Q: The target is a peptidylprolyl isomerase: MGVTVETLSPGDGVSFPRKGDTVQMHYVGTLKADGSKFDSSRDRNKPFVTQIGVGKVIRGWDEGVPQLSLGQKAILTCTPDYAYGAGGYPPVIPPNSTLCFEVELLKIN

The starting nanobody, numbered sequentially along its chain, is: QWQLVESGGGLVQAGGSLRLSCTASGRIEDDDYMGWYRQTAGNEREWVAFIGLGRKIVYADSVKGRFTISRDNAKNTVYLQMNSLKPEDTAVYYCARLDHHLVEKNAEVYWGQGTPVTVSS

Co-folded model of the target and the binder:
């Protein structure tokens, strides 16, 4: 499975993003291999806004974020093929990296 | 519009040193990945050194121990100190900023215009 979702705090259980929706998210991204942080919207105190399900974000988000309901906090664990694959994103993301995202779905549309 | 301006390139003899500077027109945030690529004629740009989130620093293997990257946020400037230069370091050096939204598939790289470095033997 290319992305797994582990719930940290439930959402409303009824409002889920659909393909093409705009979501507002907080996230902290870490490399699974050593736990090092590579990105964070929380450090900026500014939510990340993106369209979901349309290829603007890595596949792990496009498939994982629609599984979250409004207000949910979760850990998304994305295998390399659902992230940056064999090439990585040098120099920040090494090749074949599994990425963990602690996310919070703040708003849909 | 964001702009990156490089300076400090030039001609230097092997074994010599140069310090490159890159000044941004916009504010550099602590979580921005800033750094340097270089390009020789007929080849793709290759990354050299970056500094980013939590002041994490990475170097390409070919320059470890010889190059040092540093950052002065008050001056919106990133530096590359290049020591023990070799003829194979001859390239156009480009300052780069990587967008810190690394979840995005099309994360942008903002480039300077480049500063040439020639290392003669």
């Amino acid at each position: 499975m290319g992305v797994t979702v582990e719930t940290l705090s439930p959402g409303d259980g009824v409002s889920f993003p659909r393909k093409g929706d705009t979501v507002q998210m907080h996230y902290v991204g870490t490399l699974k291999a050593d736990g090092s942080k590579f990105d964070s919207s929380r450090d900026r105190n500014k939510p990340f806004v993106t369209q979901i399900g349309v290829g603007k974000v890595i596949r792990g988000w496009d498939e994982g974020v629609p599984q979250l309901s409004l207000g949910q906090k979760a850990i998304l664990t994305c295998t390399p093929d659902y992230a940056y694959g064999a090439g990585g994103y040098p120099p920040v993301i090494p090749p074949n990296s599994t990425l963990c995202f602690e996310v919070e779905l703040l708003k849909i549309n | 519009q964001w702009q990156l301006v490089e300076s400090g390139g030039g001609l230097v003899q092997a074994g010599g040193s140069l310090r490159l500077s890159c000044t941004a027109s916009g504010r550099i945030e602590d979580d921005d990945y800033m750094g340097w690529y270089r390009q020789t004629a007929g080849n793709e740009r290759e990354w050299v050194a970056f500094i980013g989130l939590g002041r994490k620093i990475v170097y390409a293997d070919s320059v470890k121990g010889r190059f040092t990257i540093s950052r002065d946020n008050a001056k919106n400037t990133v530096y590359l100190q290049m020591n023990s230069l070799k003829p194979e370091d001859t390239a156009v050096y480009y300052c780069a900023r990587l967008d810190h939204h690394l979840v995005e598939k099309n994360a942008e790289v903002y480039w300077g215009q480049g500063t040439p470095v020639t290392v003669s033997s």

Everything said here about structures and binding comes from computation rather than measurement. What does H101D do in the binder's CDR3?

A: H101 lies against target F48. The mutant performs about like the starting design in silico. Aspartate keeps that contact and forms a salt bridge with target R44, but it also sits near target D39, so attraction and repulsion may cancel.

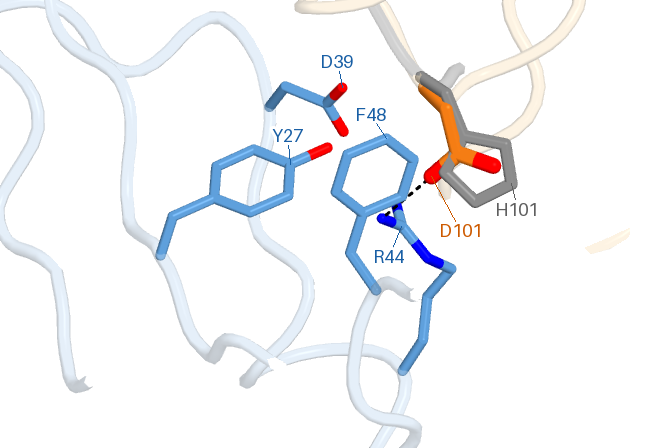
H101D with target Y27, D39, R44 and F48, showing the old side chain in gray, the new one in orange and target residues in blue. Here and below, any dashes link polar atoms that lie close in one sampled model; the text follows the consensus of the predictions, so the two can differ.

Q: What about H100G, next door?

A: H100 rests on target R44, and removing its ring leaves predicted binding about the same. The glycine backbone hydrogen-bonds to R44, and binder H101 now reaches target Y27 and R44, which may compensate.

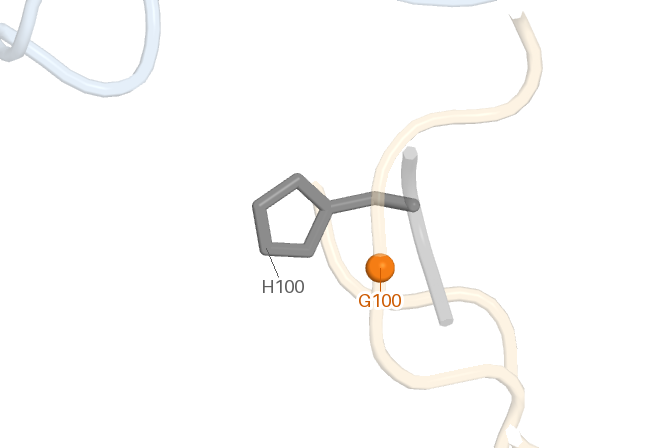
H100G, with the old binder laid onto the new pose.

Q: And F50L with K105G?

A: F50 in CDR2 touches target P91, while K105 in CDR3 touches target V57 and pairs backbones with target K56. The mutant is level with the start in silico. Leucine still covers P91, and glycine trades the lysine's contacts for a backbone hydrogen bond to target Y84. Neither original side chain seems essential.

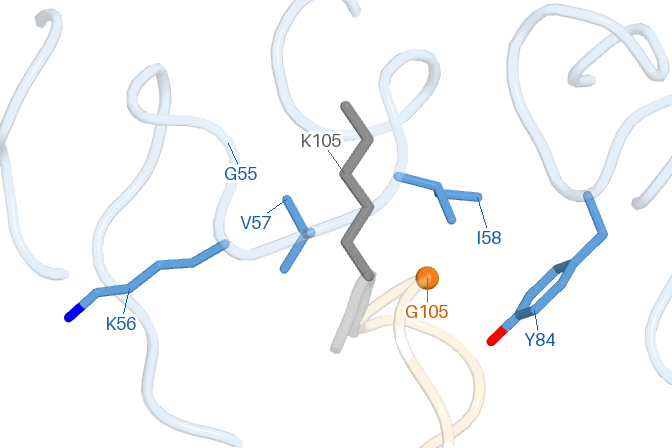
K105G with target G55, K56, V57, I58 and Y84.

Q: How does L98S fare?

A: L98 in CDR3 leans on the ring of target Y89. Serine is predicted to diminish binding. The complex cannot be modelled reliably, so the new contacts are unknown, but a small polar side chain probably covers that ring poorly.

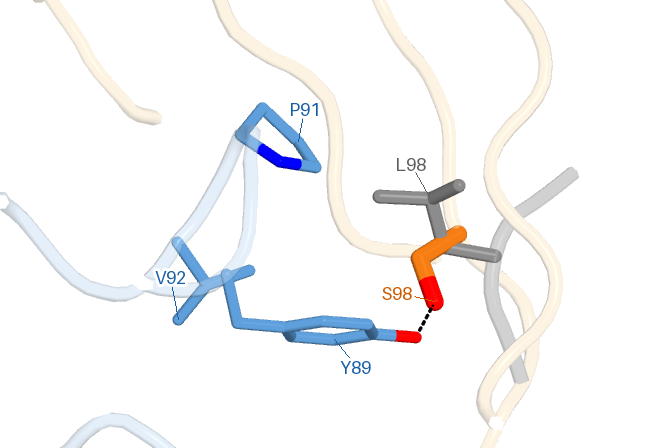
L98S with target Y89, P91 and V92.

Q: What happens with L53Q in CDR2?

A: L53 lies along target K37, F38 and D39. Predicted binding is essentially unchanged. Glutamine stays against D39 and hydrogen-bonds to it and to the backbone of target S40, so this polar edge appears to accept hydrogen bonds in place of nonpolar contact.

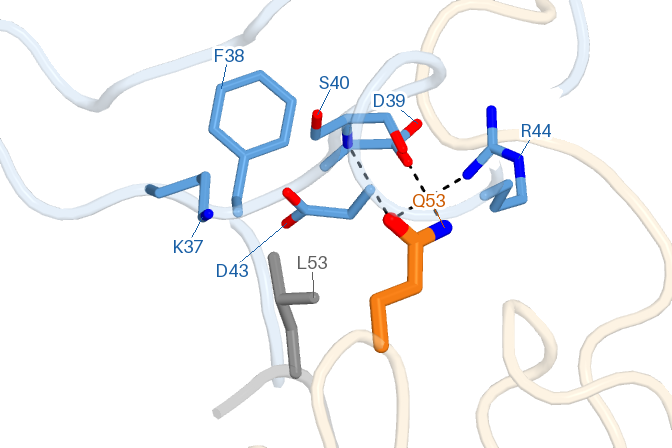
L53Q with target K37, F38, D39 and S40.

Q: Does combining V58I and K105Y matter?

A: V58 in CDR2 meets target P91, and K105 has its contacts with target K56 and V57. Together the edits make little difference in silico. Both new residues preserve those contacts, plausibly because isoleucine resembles valine and a bond between backbones does not require lysine.

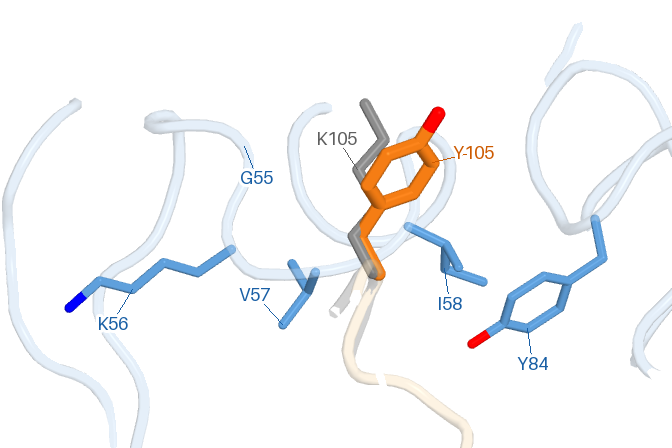
K105Y with target G55, K56, V57, I58 and Y84.

Q: What about V103I?

A: V103 in CDR3 sits in a pocket formed by target F48, V57, I58, W61 and F101, its backbone bonded to that of I58. The mutant roughly ties with the start in silico. Isoleucine keeps the bond and reaches target Y27, but no longer nestles against V57 and I58. The extra carbon seems only to redistribute contact.

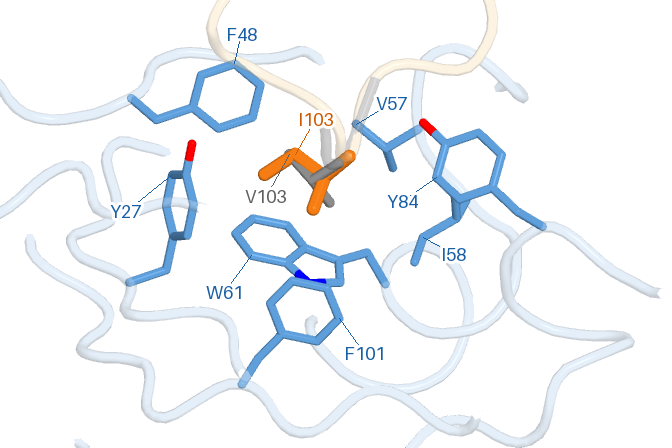
V103I with target Y27, F48, V57, I58, W61 and F101.

Q: And D31G together with L98E?

A: D31 in CDR1 forms a salt bridge with target R44, and L98 covers target Y89. Predicted binding holds steady, so the start remains the best design so far. The glycine backbone bonds to R44 while binder D32 takes over the salt bridge. Glutamate both lies against Y89 and hydrogen-bonds to it, suggesting that a polar residue of suitable length can serve here.

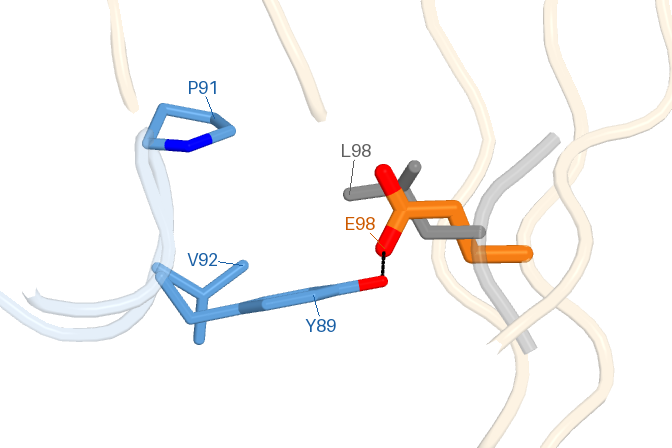
L98E with target Y89, P91 and V92.

Q: What comes of D31H with K105R?

A: D31 pairs with target R44, and K105 sits by target K56 and V57. This mutant outperforms the start in silico and becomes the best design so far, with both edits carried forward. Histidine stays against R44 without the salt bridge. Arginine keeps the backbone pairing, stretches along target G55, K56 and V57, and adds a hydrogen bond to the V57 backbone. Binder H100 also gains a bond to target Y89. Arginine's broad, hydrogen-donating tip may suit this loop, but neither edit can be credited alone.

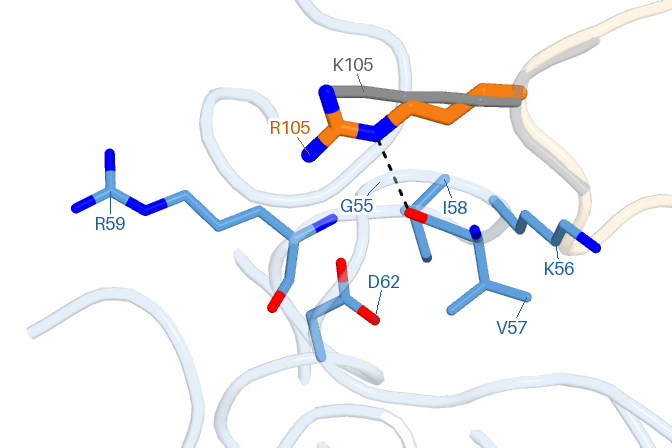
K105R with target G55, K56, V57, I58, R59 and D62.

Q: On that background, how do Y33A and V103Y fare?

A: Y33 in CDR1 hydrogen-bonds to the backbone of target F38 and touches target V92, while V103 fills the aromatic pocket. The pair is predicted to diminish binding sharply, and no dependable structure emerges. Tyrosine may be too large for the pocket, and alanine cannot make the hydroxyl's bond, so either or both could be responsible.

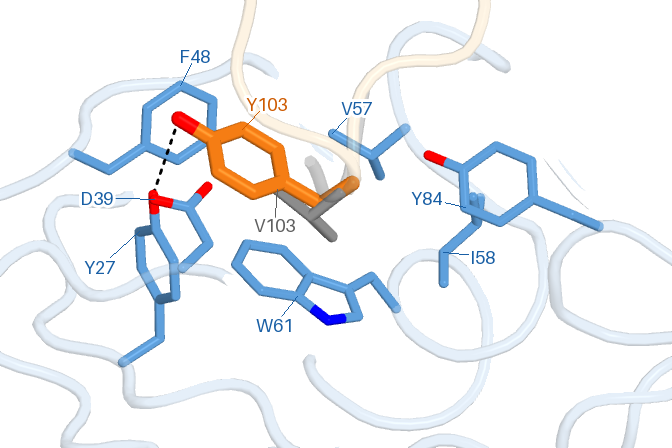
V103Y with target Y27, F48, V57, I58, W61 and Y84.

Q: What does F50H do?

A: F50 rests on target P91. The mutant underperforms the best design so far in silico. Histidine still touches the proline, but binder V58 loses its contact there. Since leucine is tolerated in a double mutant, this spot probably values nonpolar surface more than a ring.

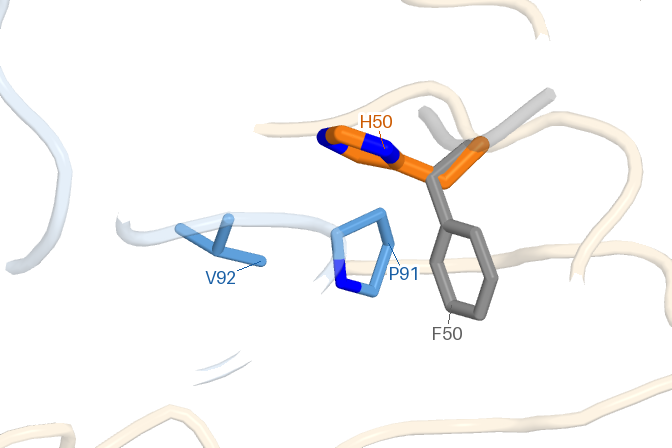
F50H with target P91 and V92.

Q: And H101Q?

A: In the best design so far, H101 touches target Y27, R44 and F48 and hydrogen-bonds to Y27. The edit is neutral in silico. Glutamine retains R44 and F48 but lets go of Y27, which suggests that this hydrogen bond contributes little.

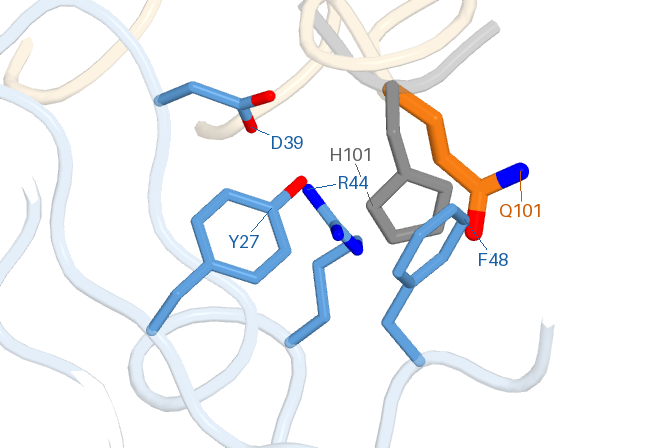
H101Q with target Y27, D39, R44 and F48.

Q: What about V103K?

A: V103 is surrounded by target F48, I58, W61 and F101. Lysine is predicted to diminish binding, and the binder's placement becomes uncertain. A likely reason is the cost of burying a charge among nonpolar side chains.

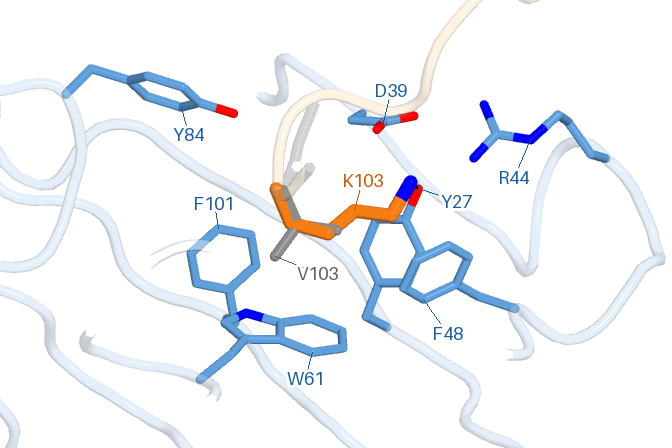
V103K with target Y27, D39, F48, W61, Y84 and F101.

Q: How does L98Y compare?

A: L98 still lies on target Y89. With tyrosine there, the design underperforms in silico. The new ring also touches Y89 and nothing else shifts, so the contacts do not explain the loss.

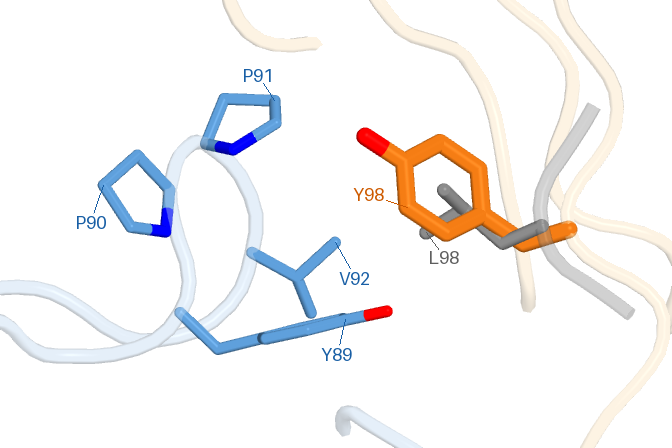
L98Y with target Y89, P90, P91 and V92.

Q: What happens with Y33N and L102P?

A: Y33 engages target F38 and V92. L102 in CDR3 sits among target F38, D39, Y89 and V92, with a backbone hydrogen bond to D39. The mutant underperforms by a wide margin in silico and yields no trustworthy arrangement. Proline lacks a backbone amide hydrogen and may distort the loop, while asparagine may be too short to replace tyrosine. Their effects cannot be separated.

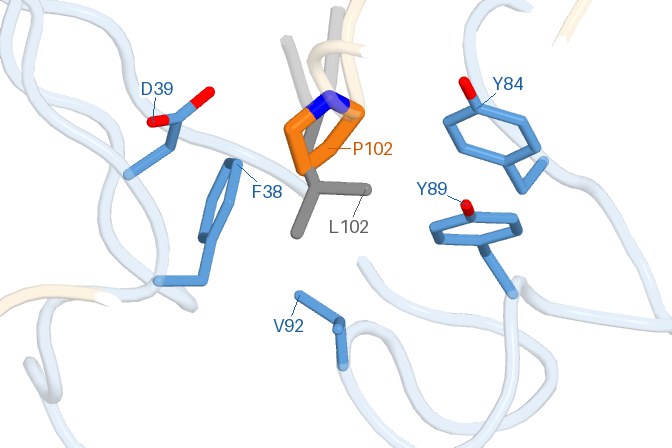
L102P with target F38, D39, Y84, Y89 and V92.

Q: And A107L?

A: A107 in CDR3 touches target Y89. Leucine is predicted to boost binding greatly, and it joins H31 and R105 in the best design so far. It spans target Y84 and Y89, probably filling space between the rings that alanine leaves open. Binder Y37 gains a hydrogen bond to the backbone of target P90, and the backbone of binder D99 bonds to Y89 as binder H100 releases it.

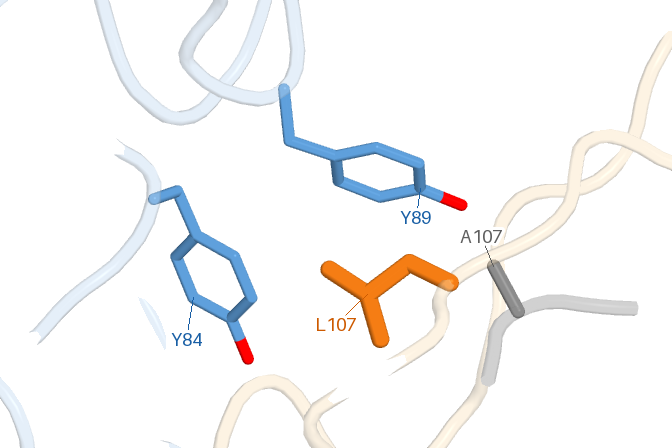
A107L with target Y84 and Y89.

Q: From there, what do H31Y and E108I do?

A: H31 lies against target R44, and the backbone of E108 in CDR3 hydrogen-bonds to target Y89. The combination is predicted to diminish binding. Tyrosine touches target D43 as well as R44, but isoleucine makes no lasting contact, and the bonds from binder Y37 and D99 disappear. A looser hold on the target's Y89 loop may be the cause, though neither edit is isolated.

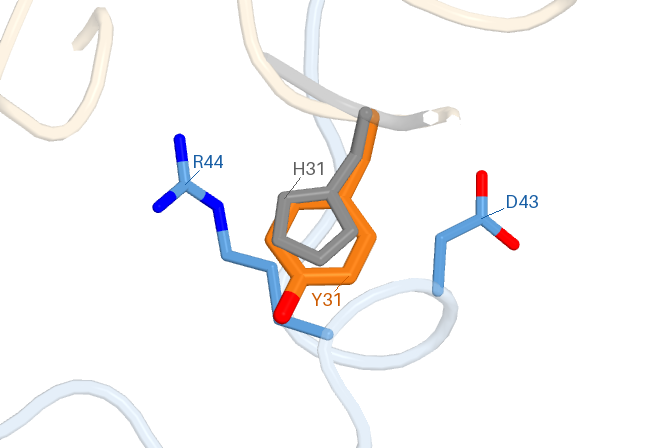
H31Y with target D43 and R44.

Q: What about H101S with E104Y?

A: Both CDR3 residues touch target F48, and the E104 backbone bonds to target Y84. In silico, the mutant is on a par with the best design so far, which stays as it is. The replacements keep these contacts despite very different sizes, so both positions seem permissive.

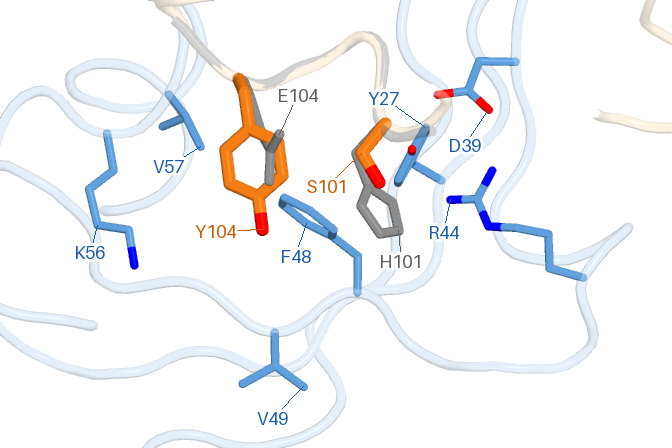
E104Y and H101S with target Y27, D39, R44, F48, K56 and V57.

Q: And the binder edits K56R and D99G?

A: Binder K56 in CDR2 only grazes target S36 and K37, while D99 in CDR3 bonds to target Y89 through its backbone. This mutant underperforms in silico. Arginine hydrogen-bonds to the backbone of target V92, and glycine keeps the Y89 bond, so the contacts offer no clear explanation. Glycine might make CDR3 too flexible, but either edit could be at fault.

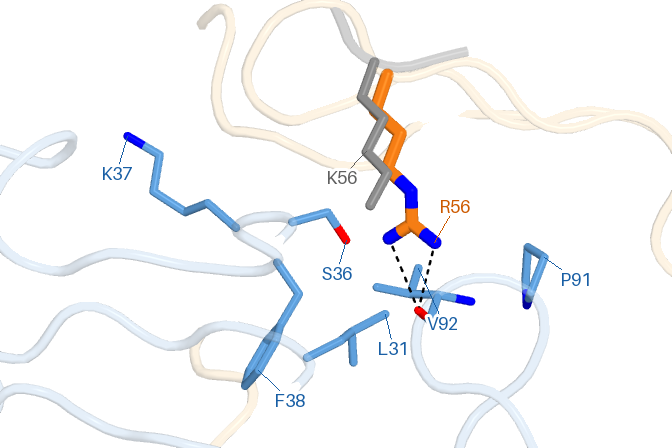
Binder K56R with target S36, K37, F38, P91 and V92.

Q: Which design is best overall?

A: The one carrying D31H, K105R and A107L, which far outperforms the start in silico and has a confidently predicted interface: QWQLVESGGGLVQAGGSLRLSCTASGRIEDHDYMGWYRQTAGNEREWVAFIGLGRKIVYADSVKGRFTISRDNAKNTVYLQMNSLKPEDTAVYYCARLDHHLVERNLEVYWGQGTPVTVSS

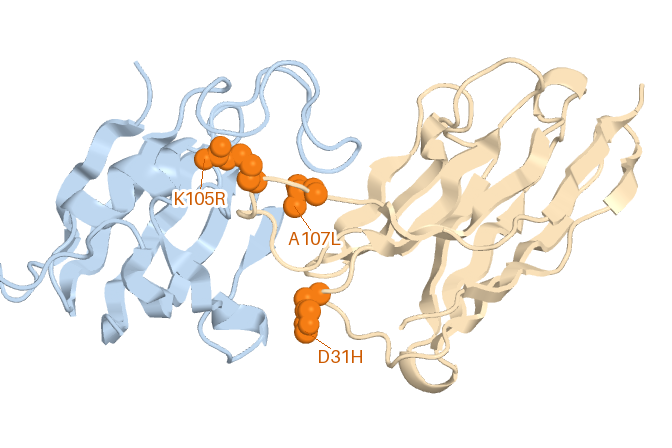
The whole final complex, with the target in pale blue, the binder in pale orange and side chains that differ from the start as orange spheres.

Q: What does this target want from a binder?

A: The predictions favor an interface carried by CDR3. Binder position 103 suits valine or isoleucine in the pocket lined by target Y27, F48, W61 and F101, with L102 alongside and backbone hydrogen bonds to target D39, I58 and Y84. Leucine at binder 107, across target Y84 and Y89, gives the clearest predicted gain, and leucine at 98 does better than serine or tyrosine. Arginine at 105 is favored together with histidine at 31, and in the final model it also forms a salt bridge with target D62.

Around that core, the predictions favor keeping binder Y33 against target F38 and V92, and nonpolar binder W47, F50 and V58 over target P91. Binder positions 53, 100, 101 and 104 tolerate the replacements tried. The models argue against lysine at 103 and histidine at 50. Less certainly, because the edits come in pairs, they also discourage a bulky ring at 103, proline at 102, a small residue at 33, and the combinations H31Y with E108I and K56R with D99G.